Designing a minibinder for an Lrp/AsnC family transcriptional regulator

The target, a regulator from Eubacteriales, possibly one domain of it: MEELLHILEKNARLPVEDIAAMMDKTPVEVAAMMDEAVEKGYIRGYEALVDWERAGVNLVEASIELHVSPRKSRGFDEIASVIASFDEVDSVLLMSGGYDLQVTIKGRSFQEIALFVAKRLSPLDDVLSTATSFVLRTYKRGGRMYQNEEADDRECTVL

The starting binder, 87 residues long: QSEKELILVLRIGFEYLASDGPDLDIIAEFFAWAEEDEDISYLLDNNPELKELVELAKDAIEAMEREEGEEELKVLRERVKEYFKSQ

Modelled complex:
Amino acid sequence: MEELLHILEKNARLPVEDIAAMMDKTPVEVAAMMDEAVEKGYIRGYEALVDWERAGVNLVEASIELHVSPRKSRGFDEIASVIASFDEVDSVLLMSGGYDLQVTIKGRSFQEIALFVAKRLSPLDDVLSTATSFVLRTYKRGGRMYQNEEADDRECTVL
Amino acid sequence: QSEKELILVLRIGFEYLASDGPDLDIIAEFFAWAEEDEDISYLLDNNPELKELVELAKDAIEAMEREEGEEELKVLRERVKEYFKSQ
Repeated sequence: MEELLHILEKNARLPVEDIAAMMDKTPVEVAAMMDEAVEKGYIRGYEALVDWERAGVNLVEASIELHVSPRKSRGFDEIASVIASFDEVDSVLLMSGGYDLQVTIKGRSFQEIALFVAKRLSPLDDVLSTATSFVLRTYKRGGRMYQNEEADDRECTVL
Repeated sequence: QSEKELILVLRIGFEYLASDGPDLDIIAEFFAWAEEDEDISYLLDNNPELKELVELAKDAIEAMEREEGEEELKVLRERVKEYFKSQ
């Protein structure tokens, strides 16, 4: 199982026959292991790593640092679950260090994200403060380099 | 609609503009939207100091579009910090 998960983490689009050859198993055995991995929650889903800027789609992405009140017996899990329930939210992480939660959001405009933070996140009773930082450029994500054709032939622009 | 929420929206915009390397087209669109937004326009009409910050932001954006704006941005940073320190 661990070997299968490592293979899929690197390339989930490999044909089952190729994975089976890599693992010295039958394709039927590998397919059953893949079904088990999803059923048991070892695999939470599949997604493409999309370079929206290169695809010509303007998306705005922000990282929001939250300080939250660890209220009573509820701890951080309750407030994190509320925040994770918002469709706009891409990730919620409990952090060690200077702030409690890191929340990432994608939107079609700056104001869409600013409104979400101000109207949906900041007013939550357990949220003490927010600090919003916008992604200016993506260099690497999910182990993949985000490069344009100009980086292959010309100098890369850096800000 | 809470006055605090709308002030936070504007604060997020000011802090983005004051950061290193903002996208000027994005932040210019934001301030244009903010001035047309009914609730924010009402807030600005009733808060002259905050309205002045928005005008400083627009001036800084225009100067930066001409590859200038160092002084305008410096003034904006100081004024934004002072305004929100008193909040």

The site centers on a helical stretch of the target bearing Phe110, Gln111, Ala114, Leu115, Val117, Ala118 and Lys119. Nearby lie its strand residues Val60 and Phe134 and loop residues Pro123 and Leu136. The binder meets this largely nonpolar surface with its first two helices. All structures and binding effects here are computed, not measured, and may be mistaken.

Every substitution is in the binder, and each design is built on and compared with the running best, initially the starting binder.

1. Q: I'm tempted to drop isoleucine 27 to threonine plus tryptophan 33 to tyrosine from the panel. Would that mean missing a better predicted binder? A: No, drop it; predicted binding declines sharply. On the binder's second helix, Ile27 rests against the target's Phe110, and Trp33 against its Gln111 and Leu115. The variant has no reliable bound structure. Threonine is smaller and more polar, and tyrosine offers less ring surface, so either could weaken the packing.

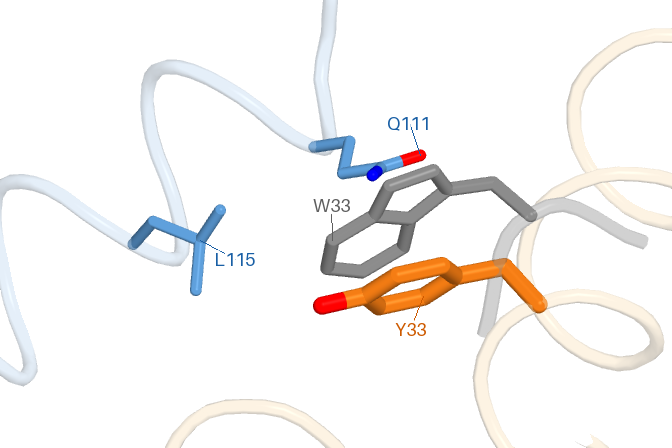
Tryptophan 33 to tyrosine beside the target's Gln111 and Leu115, with the old side chain gray, the new one orange and target residues blue. These views use one predicted model apiece and draw its polar contacts as dashes; the text counts only contacts that most of the models share.

2. Q: Can I order valine 9 to aspartate plus isoleucine 26 to valine without worrying about a predicted loss of binding? A: No, binding is predicted to drop steeply, and the binder cannot be placed with confidence. Val9, in the first helix, sits against the target's Ala114 and Leu115, while Ile26, in the second, touches the target's Phe110. Burying a charge at position 9 is probably costly, though shortening residue 26 may also hurt.

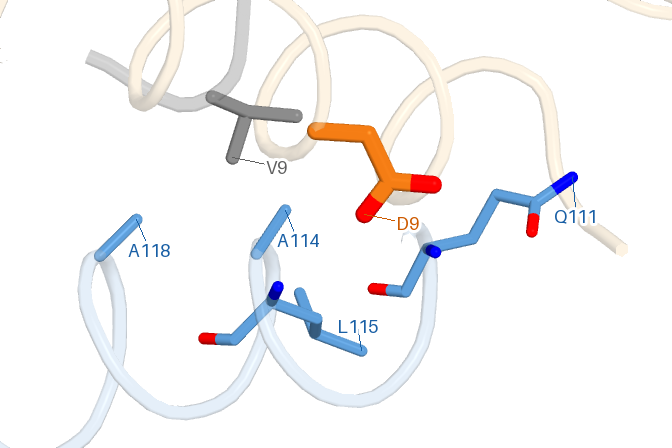
Valine 9 to aspartate near the target's Ala114, Leu115 and Ala118.

3. Q: Is predicted binding preserved, improved, or reduced following glutamine 1 to serine, isoleucine 26 to leucine, glutamate 35 to proline and serine 86 to lysine? A: Improved, in the model. Leu26 keeps the contact with the target's Phe110 and also reaches its Val60, plausibly because leucine branches farther from the backbone. Ser1 grazes the target's Lys119, where Gln1 has no lasting contact. Positions 35 and 86 stay off the interface. No single substitution can claim the gain, and all four enter the running best.

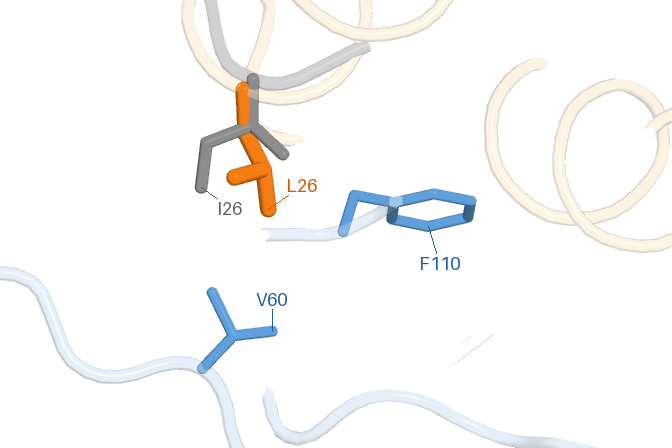
Isoleucine 26 to leucine with the target's Val60 and Phe110.

4. Q: Do glutamate 5 to arginine and valine 9 to glutamine strengthen predicted binding? A: No, modelled binding gets much weaker, leaving no trustworthy complex. Glu5, in the first helix, lies against the target's Ala118, Lys119 and Pro123, so arginine would bring a positive charge close to a lysine. Glutamine would put a polar amide on the target's Ala114 and Leu115, where valine fits. Either could explain the loss.

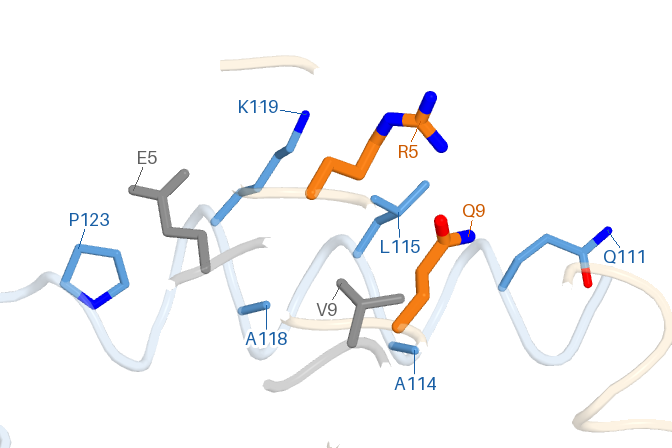
Glutamate 5 to arginine and valine 9 to glutamine, overlaid on the earlier pose, near the target's Ala114, Leu115, Ala118, Lys119 and Pro123.

5. Q: I'm tempted to skip leucine 26 to isoleucine plus lysine 74 to arginine. Would I miss a better predicted binder? A: No, skip it; predicted binding declines. Ile26 touches the target's Val60 and Phe110 just as Leu26 does, and position 74, in the fifth helix, stays clear of the target. The contacts therefore don't explain the decline. Together with design 3 it suggests that leucine's shape fits better, but neither comparison isolates position 26.

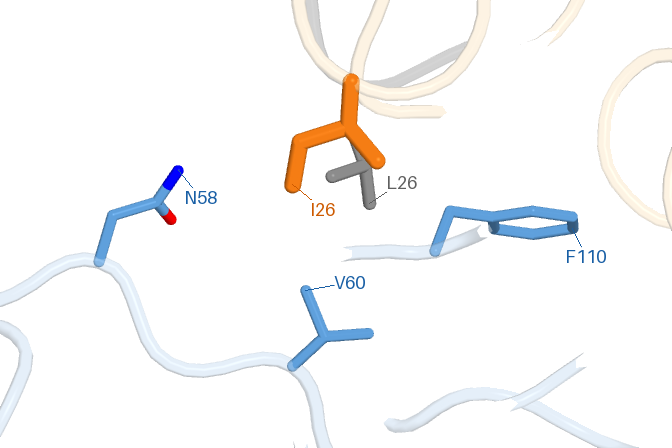
Leucine 26 to isoleucine beside the target's Asn58, Val60 and Phe110.

6. Q: Can I order valine 9 to tryptophan plus tryptophan 33 to leucine and expect binding to hold? A: No, a large drop is predicted, with no dependable bound arrangement. Val9 and Trp33 both lean on the target's Leu115. Tryptophan may be too bulky for valine's place by the target's Ala114, while leucine at 33 gives up the broad ring lying against the target's Gln111. Keeping both positions nonpolar is apparently not enough.

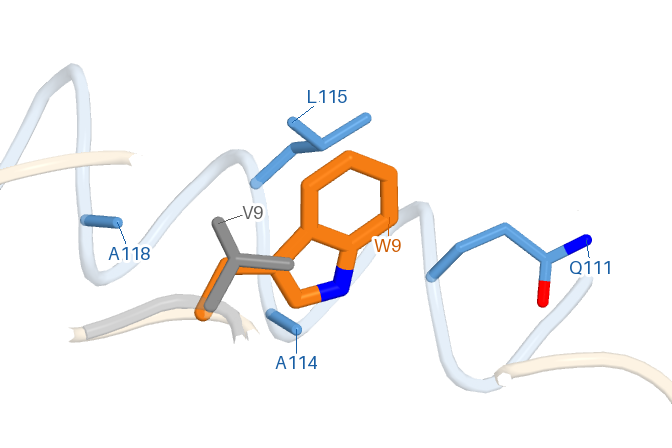
Valine 9 to tryptophan, overlaid on the earlier pose, near the target's Ala114, Leu115 and Ala118.

7. Q: Is predicted binding preserved, improved, or reduced following leucine 8 to phenylalanine and phenylalanine 30 to aspartate? A: Greatly reduced, and the predicted placement becomes uncertain. Leu8, in the first helix, contacts the target's Ala118, and a rigid ring might crowd that spot. Phe30, in the second, lies against the target's Phe110 and Gln111. Aspartate would replace ring-to-ring packing with a charge, which seems the likelier problem.

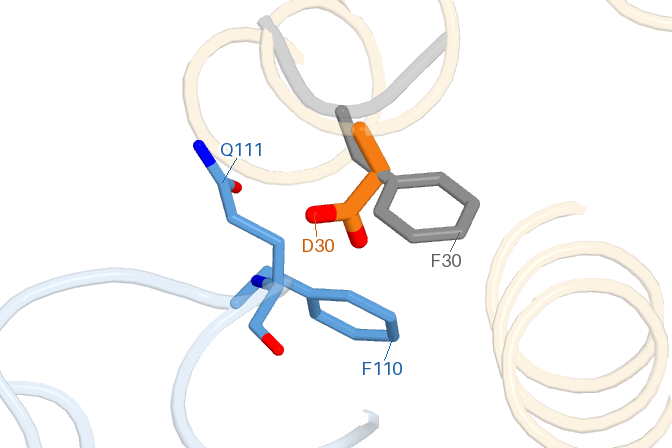
Phenylalanine 30 to aspartate, overlaid on the earlier pose, beside the target's Phe110 and Gln111.

8. Q: Do serine 19 to threonine and glutamate 29 to aspartate strengthen predicted binding? A: Yes, computed binding strengthens. Position 19, in a loop, has no persistent target contact before or after. Glu29, in the second helix, just brushes the target's Gln111, and the shorter Asp29 loses that touch. These contacts offer no explanation for the gain, which may be indirect. Both substitutions join the running best.

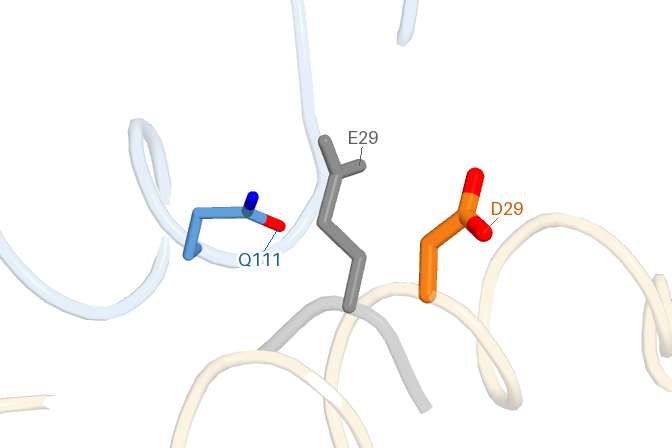
Glutamate 29 to aspartate near the target's Gln111.

9. Q: I'm tempted to leave out glycine 13 to histidine plus glutamate 67 to aspartate. Would that cost me a better predicted binder? A: No, leave it out; predicted binding falls heavily and no convincing complex emerges. Gly13, in the first helix, lightly touches the target's Phe110, whereas Glu67 is in a loop off the interface. Glycine has no side chain, so a histidine ring may intrude on space that the target's ring needs.

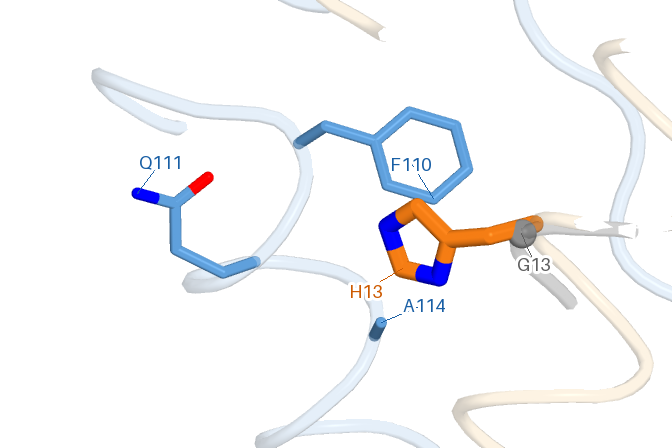
Glycine 13 to histidine, overlaid on the earlier pose, near the target's Phe110, Gln111 and Ala114.

10. Q: Can I order valine 9 to phenylalanine plus glutamate 65 to leucine without a predicted loss of binding? A: No, binding is expected to drop a long way, and the binder's position is unresolved. Glu65, in the fourth helix, makes no regular target contact, so suspicion falls on position 9. Like tryptophan, phenylalanine is probably too large for valine's seat against the target's Ala114 and Leu115.

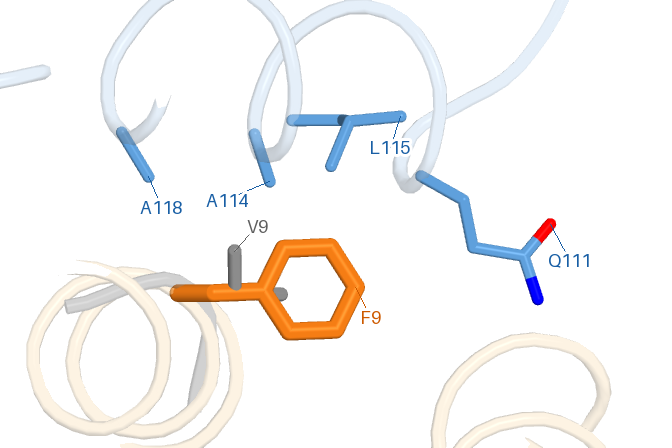
Valine 9 to phenylalanine near the target's Ala114, Leu115 and Ala118.

11. Q: Is predicted binding preserved, improved, or reduced following valine 9 to isoleucine, leucine 26 to lysine, phenylalanine 30 to glutamine and methionine 64 to glutamine? A: Severely reduced in the prediction, which yields no credible complex. Leu26 and Phe30 both cover the target's Phe110, and charged or polar replacements would likely strip away that nonpolar cover. Met64 is off the interface. Isoleucine adds just one carbon where Val9 meets the target's Ala114 and Leu115, and its effect cannot be judged in this company.

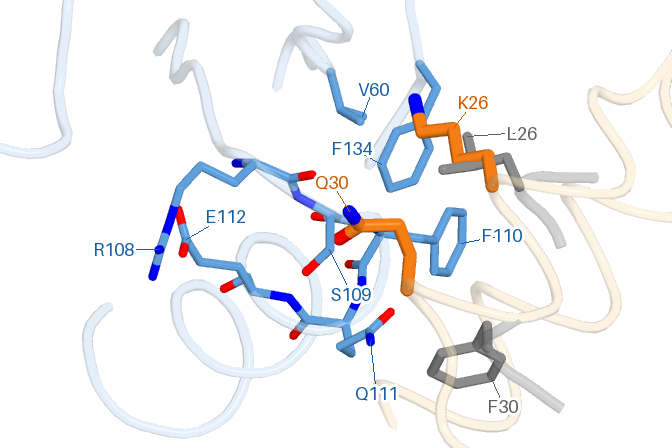
Phenylalanine 30 to glutamine and leucine 26 to lysine, overlaid on the earlier pose, around the target's Val60, Phe110, Gln111 and Phe134.

12. Q: Do glycine 13 to phenylalanine and phenylalanine 30 to tryptophan strengthen predicted binding? A: No, modelled binding gets far weaker, without a reliable docked structure. Gly13 and Phe30 both border the target's Phe110, and both substitutions add bulk. Overcrowding is a reasonable inference and would fit the histidine result at position 13, though tryptophan's share is unknown.

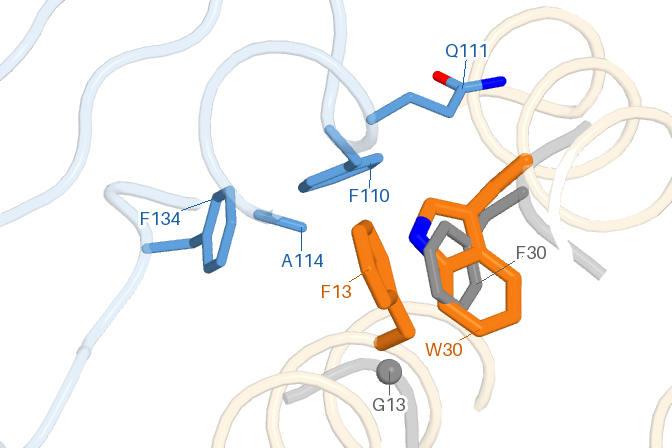
Phenylalanine 30 to tryptophan and glycine 13 to phenylalanine around the target's Phe110, Gln111, Ala114 and Phe134.

13. Q: I'm tempted to drop leucine 6 to aspartate plus glutamate 65 to lysine. Would that mean missing a better predicted binder? A: Yes, keep it; it is predicted to bind better. Leu6, in the first helix, has no stable target contact, but Asp6 forms a salt bridge with the target's Lys119. Position 65 remains off the interface. The new charge pair is the likeliest reason, though it is not tested alone. Both substitutions pass into the running best.

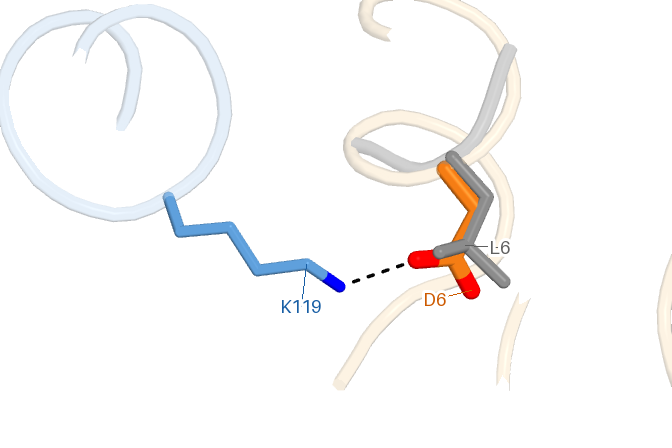
Leucine 6 to aspartate with the target's Lys119.

14. Q: Can I order alanine 18 to glutamine plus glutamate 67 to glycine without a predicted loss of binding? A: Yes, predicted binding holds about steady. Neither position 18, in the first helix, nor loop position 67 engages the target consistently, before or after. The binder's Thr19 gains a contact with the target's Leu136, to no clear benefit, and the running best stays unchanged. Tolerance at position 67 also points toward histidine as the trouble in design 9.

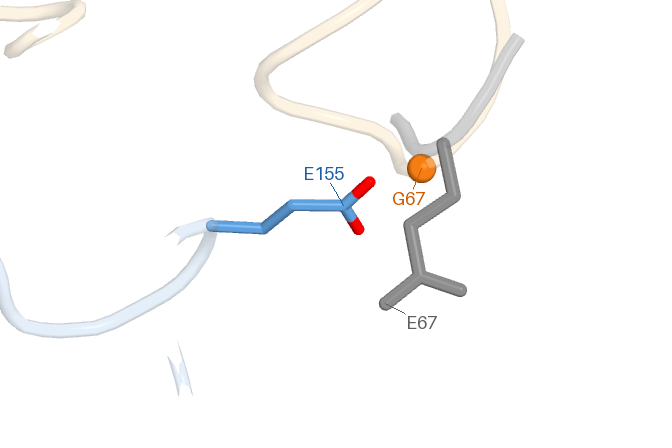
Glutamate 67 to glycine, shown with the target's Glu155.

15. Q: Is predicted binding preserved, improved, or reduced following leucine 26 to methionine and aspartate 59 to glutamate? A: Strongly reduced, with no well-defined complex predicted. Leu26 nestles against the target's Val60 and Phe110, and flexible, unbranched methionine may fill that space less well. Asp59, in the fourth helix, is not a target contact, though an indirect effect is possible. The contacts don't settle why such mild changes cost so much.

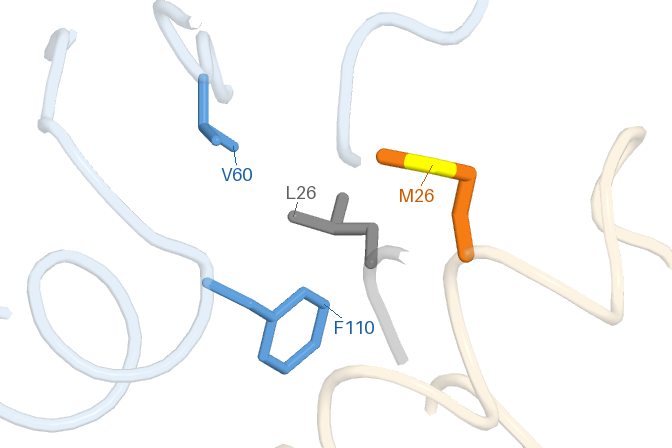
Leucine 26 to methionine, overlaid on the earlier pose, beside the target's Val60 and Phe110.

The best design overall is design 13, which also carries the substitutions of designs 3 and 8. It is predicted to bind far better than the starting binder, with a confidently modelled interface.

Its sequence: SSEKEDILVLRIGFEYLATDGPDLDLIADFFAWAPEDEDISYLLDNNPELKELVELAKDAIEAMKREEGEEELKVLRERVKEYFKKQ

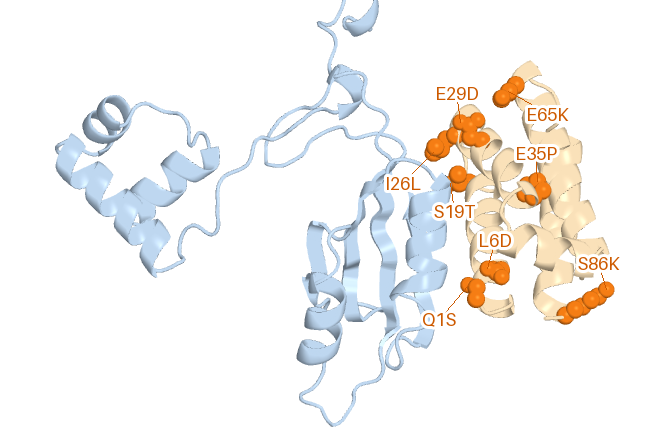
The final complex, with the target pale blue, the binder pale orange and side chains that differ from the start as orange spheres.

The predictions favor a closely fitted nonpolar core. The binder's Ile12, Tyr16, Leu26, Ile27 and Phe30 surround the target's Phe110, with glycine at 13 apparently leaving room. Ile12 and Tyr16 also reach the target's Phe134, but neither is varied here. Leucine is the favored residue at 26, where it also meets the target's Val60. Along the target's helix, the predictions favor compact Val9 against Ala114 and Leu115, Leu8 against Ala118, and broad Trp33 against Gln111 and Leu115.

At the rim, they favor acidic and polar partners for the target's Lys119. In the final model, the binder's Asp6 and Asp39 form salt bridges with it and Ser1 forms a hydrogen bond, while Glu5 packs nearby on the target's Ala118 and Pro123.

They disfavor polar or charged residues at binder positions 9, 26, 27 and 30, rings at 9 and 13, and possibly a positive charge at 5. Because every design combines substitutions, these single-position preferences remain inferences.